Interviewer: The starting design is a nanobody against Arabidopsis thaliana Protein LURP-one-related 7.

Target: MADSETPYHPDPEDLRRIPVDLFASKKLPGLSSGDLGFADSSEHLVFILRKSSSSLKSLLDSSGVPLFSISRLHNGVWELHKGDVEKRKDLVLTVKRTSKRFSKTESEVSFAGESSENLVIKGVPFQKSCTIYSQDSIVAQTSLMYKLRQIYVGRSKFRLTIFPGSIDHSLVVAMVAIFLQG

Starting nanobody: ELQLVESGGGLVQAGGSLTVSCAASGRTFDHYAIAWSRQAPGKERELVAGKTEAGTTFYADTVKGRFTISRDNAKNTLYLQMNSLKPEDTAMYYCAADQWLNVYGWQYFDYWGQGTQVTVSG

A model of the two together, with the target as the first chain:
Amino acid sequence: MADSETPYHPDPEDLRRIPVDLFASKKLPGLSSGDLGFADSSEHLVFILRKSSSSLKSLLDSSGVPLFSISRLHNGVWELHKGDVEKRKDLVLTVKRTSKRFSKTESEVSFAGESSENLVIKGVPFQKSCTIYSQDSIVAQTSLMYKLRQIYVGRSKFRLTIFPGSIDHSLVVAMVAIFLQG
Amino acid sequence: ELQLVESGGGLVQAGGSLTVSCAASGRTFDHYAIAWSRQAPGKERELVAGKTEAGTTFYADTVKGRFTISRDNAKNTLYLQMNSLKPEDTAMYYCAADQWLNVYGWQYFDYWGQGTQVTVSG
Repeated sequence: MADSETPYHPDPEDLRRIPVDLFASKKLPGLSSGDLGFADSSEHLVFILRKSSSSLKSLLDSSGVPLFSISRLHNGVWELHKGDVEKRKDLVLTVKRTSKRFSKTESEVSFAGESSENLVIKGVPFQKSCTIYSQDSIVAQTSLMYKLRQIYVGRSKFRLTIFPGSIDHSLVVAMVAIFLQG
Repeated sequence: ELQLVESGGGLVQAGGSLTVSCAASGRTFDHYAIAWSRQAPGKERELVAGKTEAGTTFYADTVKGRFTISRDNAKNTLYLQMNSLKPEDTAMYYCAADQWLNVYGWQYFDYWGQGTQVTVSG
């Protein structure tokens, strides 16, 4: 039988299935003082996290357009709403802490509406440890990048890796921001 | 603008207790993450205890069950209560505060105090 297979040629969808890295920093070109930026591997700003008032925070796109508002309720539950902190729109999700032992924390993410699947976030906020699970699959994970002991002092960077899946990257960033703040 | 000043360090015998304080001035810090770190001579600075903006606490394994971090927002002051002290706890103790907890790392907190010495003998 002659060769029945053509050479493998990855389609564009396969290329979109690799993990995406975002890097958090307080100092990036174009980032206002007091904001926290998330940048791609080329240091281009992708998302901005901004404190808007005493209990409200905004997640913004790279142009500064509000995507979500983040608020903490009196009972300790966090809410994510679409839109500006001043004109909040639809509730998107809630995050509630379900377990804490010393420094280890677990939280549950519940999507608004009739969604039957919740996410679980586990980690140690002060150790920059944060992993988001959908059942047994990892949606996203944070890590501290290596530095060489004798050559690179103070070059630690907070990295967020988002694995291929159906969850929008801005929602992942919002969930990480909520978990690490509280 | 936010300034932090530690106090309450001193000499204490092993098994004893000590509370160190950190007074904040220039602005309130009730919406900041707070931390205590320490550095023994010739060692790298290590995180001892932390508390997120929302109140979640962290303790290093070496101090769990013995140390308690707290804050008094009315007095704009942080505390570290240290019980059952050991010679290994001897270090310069530093308080720190930051508007963005842990997303960048405790080593990069924006505001630090000058430190207060704790020496545990015996």

How does it sit?

Designer: Structures and outcomes here are computed, not measured: binding is judged by scoring predicted interfaces. Numbering is sequential along each chain, not an antibody scheme. In CDR3, W100 rests against target L36 and L49, while D98 and D110 form salt bridges with target K26. Binder L47, T52, F58, L101 and F109 surround target F126.

Interviewer: The first trial pairs A54N with G105Q. What happens?

Designer: In CDR2, A54 touches target R72 and G182; in CDR3, G105 grazes target K128. The pair is far inferior by the score, with no reliable pose. Larger side chains may crowd the interface, but neither swap is isolated.

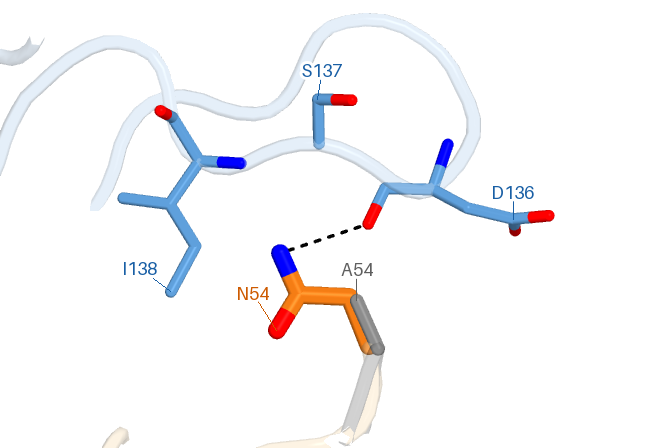
A54N near target D136, S137 and I138, with the old binder overlaid on the new pose (old side chain gray, new orange, target residues blue). In every panel, a dashed line is a polar contact in that particular model; only those that persist from model to model count as bonds in the text.

Interviewer: What about K51I with A54G?

Designer: Binder K51, also in CDR2, only brushes target F126, and A54 sits as before. These swaps are predicted to improve binding, giving a new incumbent. I51 remains peripheral, G54 lightly touches target R72, Q181 and G182, and binder Y104 and Y108 reach target R155. Glycine may help the loop settle, though either swap could be responsible.

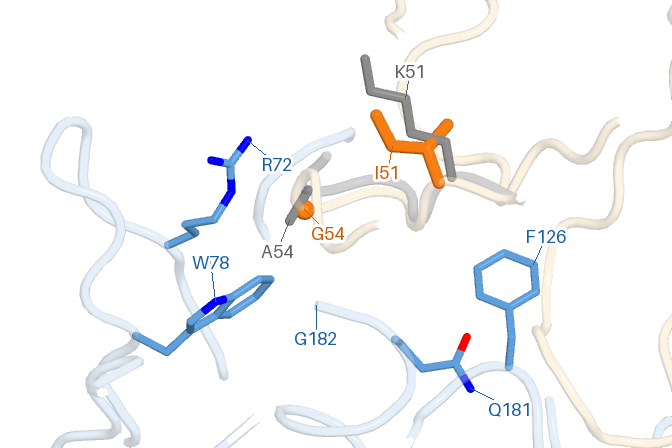
A54G and K51I with target R72, W78, F126, Q181 and G182.

Interviewer: And G55K, next door?

Designer: The G55 backbone hydrogen-bonds to target K100. Lysine is predicted to impair binding severely, and no dependable pose emerges. It may repel that target lysine or strain a turn suited to glycine.

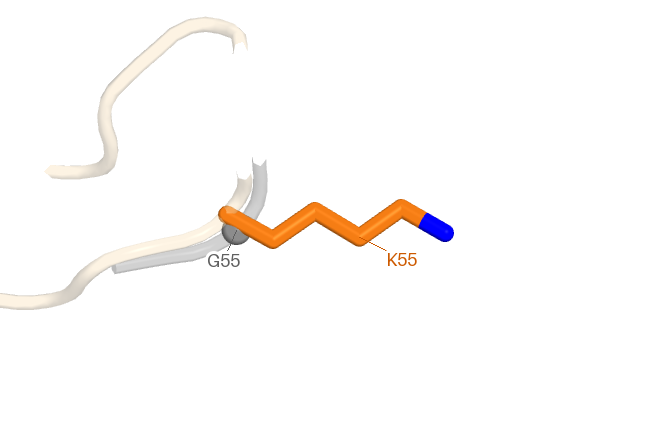
G55K, with the old binder overlaid on the new pose.

Interviewer: How do F58T and Y108E fare together?

Designer: F58 in CDR2 lies against target F126 and Q127; Y108 in CDR3 contacts target G154 and R155. By the score, this variant is far inferior. T58 keeps only F126, while E108 hydrogen-bonds to target S156. Losing aromatic surface at either position could explain it.

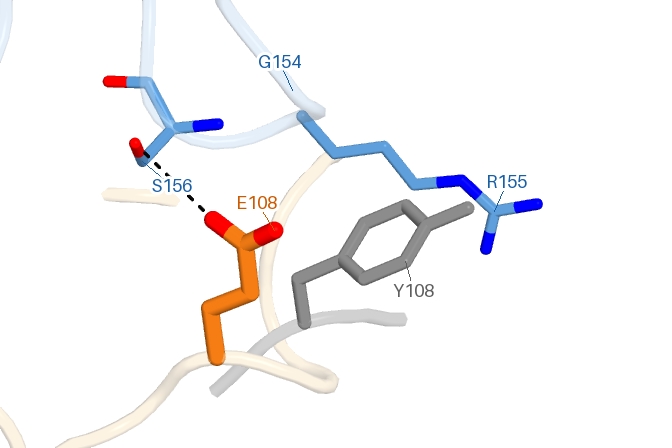
Y108E with target G154, R155 and S156.

Interviewer: What does E53Q do?

Designer: E53 in CDR2 makes a salt bridge with target K57. The swap is predicted to impair binding greatly, leaving the pose uncertain. Glutamine is similar in size but neutral, so the charge probably matters.

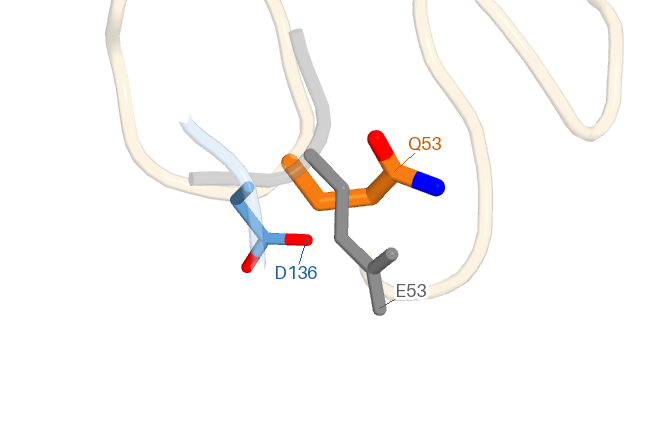
E53Q near target D136, with the old binder overlaid on the new pose.

Interviewer: And T56P with Y108D?

Designer: T56 in CDR2 hydrogen-bonds to target R97 and the G182 backbone; Y108 bonds to the target's G154 backbone. The result is far inferior by the score. The pose shifts, P56 lacks those bonds, and D108 contacts target K26 and S156. Losing threonine's hydroxyl, stiffening the loop or replacing tyrosine with an acid could each contribute.

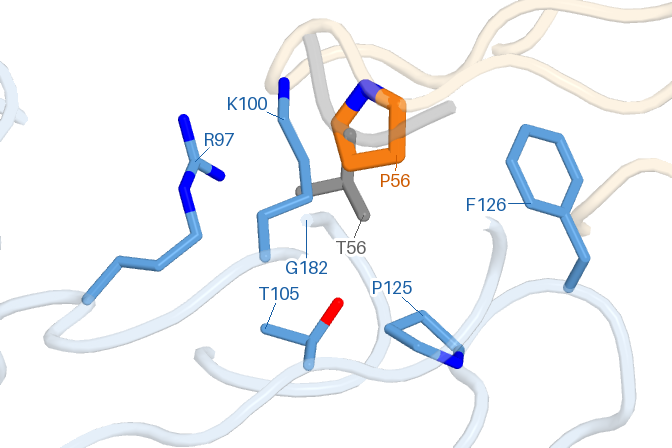
T56P with target R97, K100, T105, P125, F126 and G182.

Interviewer: What about T56S with F58Y?

Designer: T56 makes those same bonds, and F58 leans on target F126 and Q127. This pair is superior by the score and joins the incumbent. S56 preserves threonine's bonds, while Y58 keeps the ring contacts and adds a hydrogen bond to Q127. That bond may help, but the swaps' effects cannot be separated.

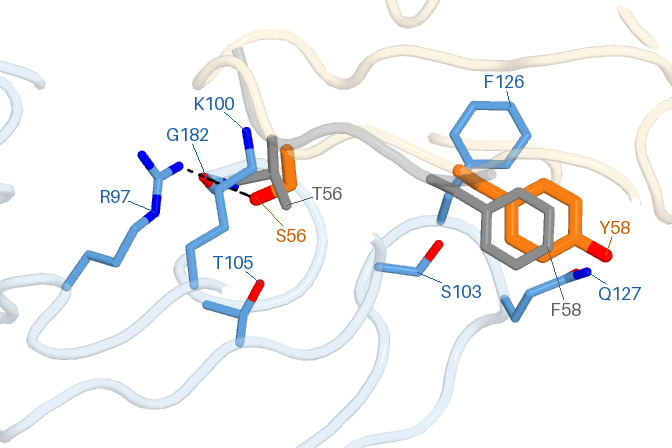
T56S and F58Y with target residues including R97, F126, Q127 and G182.

Interviewer: How does L101E fare?

Designer: L101 in CDR3 nestles against target F126 and L180. Glutamate is predicted to impair binding. The nanobody adopts a different pose, with E101 forming salt bridges to target K26 and R155. A charge probably suits the original hydrophobic patch poorly, and the new pairings seem not to compensate.

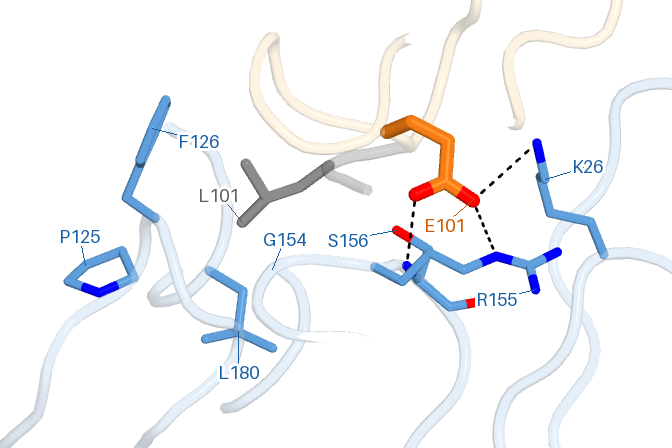
L101E with target residues including K26, F126, R155, S156 and L180.

Interviewer: And A35D with Y58F?

Designer: A35 in CDR1 just reaches target F126, and Y58 hydrogen-bonds to target Q127. The score rates this combination far inferior, and its placement is unreliable. Earlier designs dock with F58, so I suspect aspartate beside the target's hydrophobic ring, though it isn't tested alone.

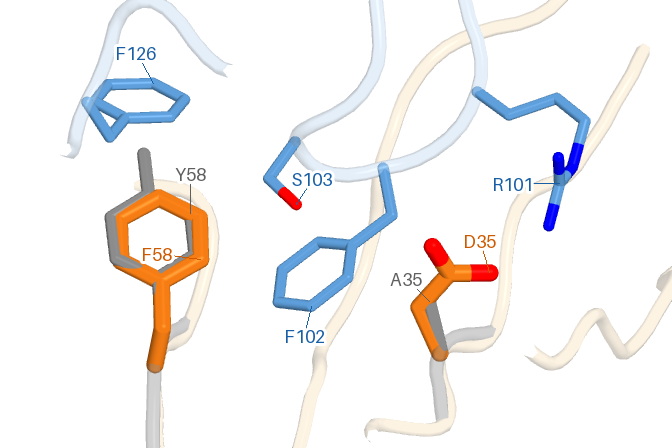
Y58F and A35D near target R101, F102, S103 and F126, with the old binder overlaid on the new pose.

Interviewer: What happens with F109W?

Designer: F109 in CDR3 also touches target F126. Tryptophan is inferior by the score. It retains that contact, but binder T52 loses its own, and the hydrogen bonds from S56 to target R97 and Y58 to target Q127 disappear as others form. The bigger ring may displace CDR2.

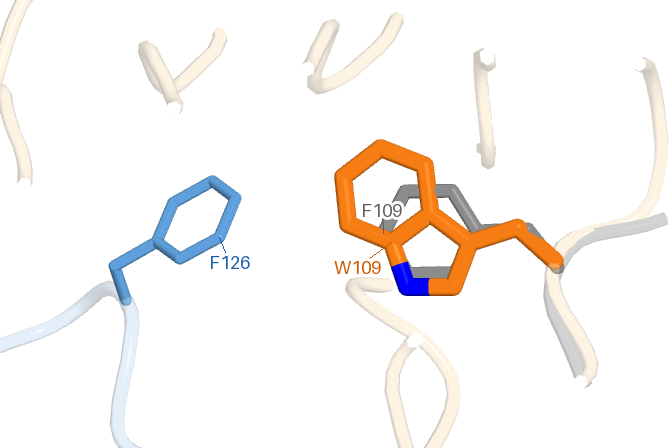
F109W with target F126.

Interviewer: And G50N with Y58F?

Designer: G50 in CDR2 skims target F126, while Y58 contacts both it and target Q127. These swaps are predicted to impair binding sharply, with no trustworthy pose. Asparagine may not fit beside F126, although the lost tyrosine hydroxyl could contribute.

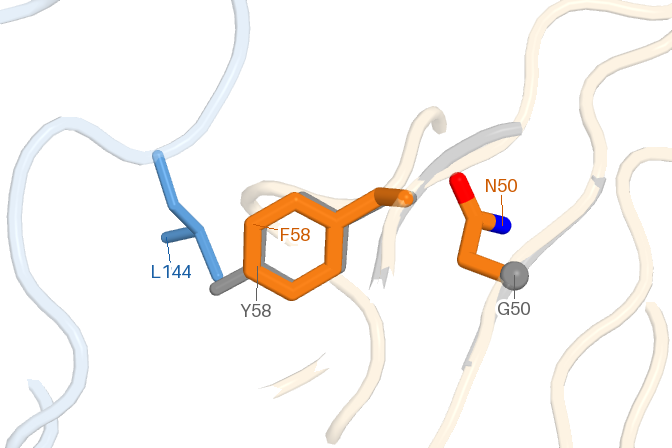
Y58F and G50N near target L144, with the old binder overlaid on the new pose.

Interviewer: What about L101F?

Designer: The incumbent's leucine lies against target F126 and L180. Phenylalanine is predicted to improve binding and is carried forward. It contacts target L36 and the helical residues A177, L180 and Q181. A larger nonpolar side chain probably fills this patch better, consistent with glutamate's poor showing.

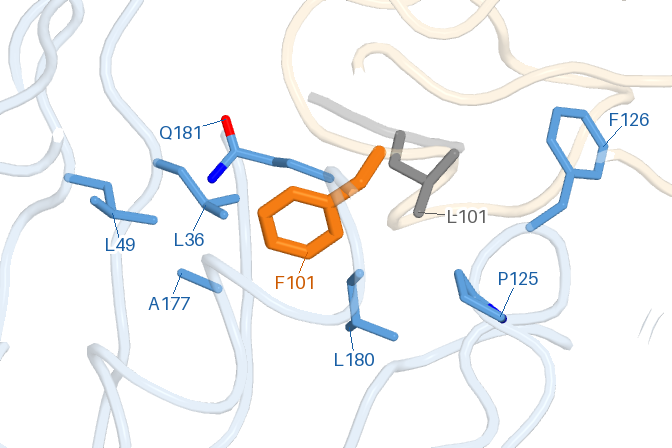
L101F with target residues including L36, F126, A177, L180 and Q181.

Interviewer: How does Y104S fare?

Designer: Y104 in CDR3 rests on and hydrogen-bonds with target S25 and K26. The score is essentially unchanged, so the incumbent stays. Serine makes only glancing contact, but binder T52, Y58 and Y59 gain contacts that may offset the loss.

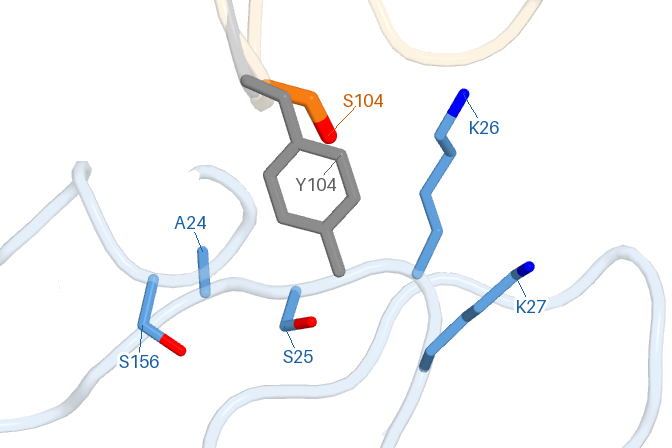
Y104S with target A24, S25, K26, K27 and S156.

Interviewer: And D110S?

Designer: D110 in CDR3 pairs with the charge of target K26. Serine is far inferior by the score, and the pose is unresolved. That salt bridge plausibly anchors the loop.

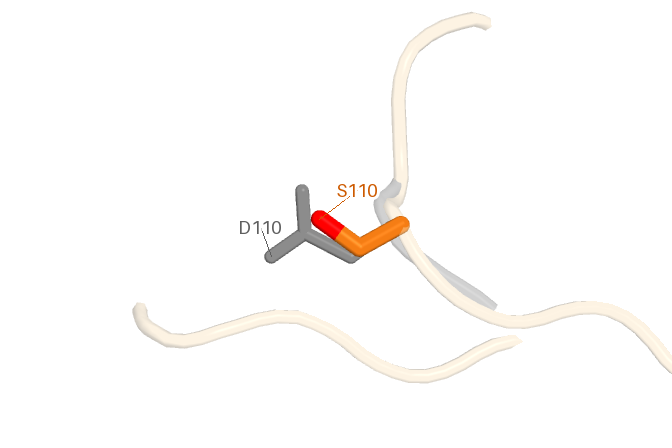
D110S, with the old binder overlaid on the new pose.

Interviewer: Which design ranks best overall?

Designer: The one carrying K51I, A54G, T56S, F58Y and L101F. It is far superior to the start by the score, with a confidently predicted interface.

Its sequence: ELQLVESGGGLVQAGGSLTVSCAASGRTFDHYAIAWSRQAPGKERELVAGITEGGSTYYADTVKGRFTISRDNAKNTLYLQMNSLKPEDTAMYYCAADQWFNVYGWQYFDYWGQGTQVTVSG

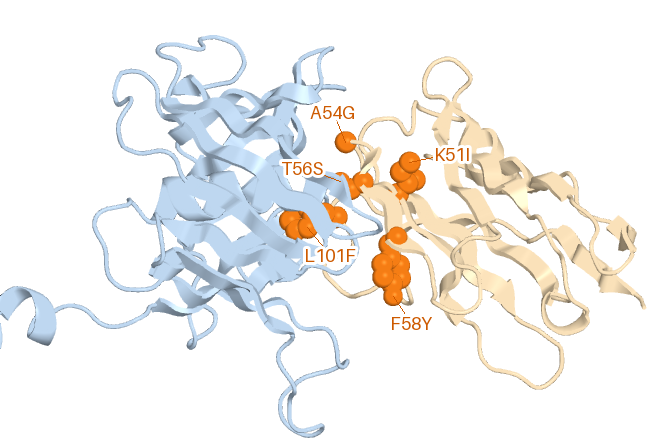
The final complex, target pale blue and binder pale orange, with side chains differing from the start as orange spheres.

Interviewer: What does this target want from a binder?

Designer: The predictions favor a hydrophobic center: W100 against target L36 and L49, phenylalanine at binder 101 against the helix, and A35, L47, T52, Y58 and F109 around target F126. They also favor acids at binder 53 and 110, facing target K57 and K26. Paired swaps suggest, less firmly, a small hydroxyl side chain at binder 56, an aromatic at 58, and glycine at 50 and 54. Binder 104 tolerates serine.

In the binder, the predictions argue against neutralizing those acids, lysine replacing G55, glutamate at 101, tryptophan at 109, and probably larger polar residues at 35 and 50.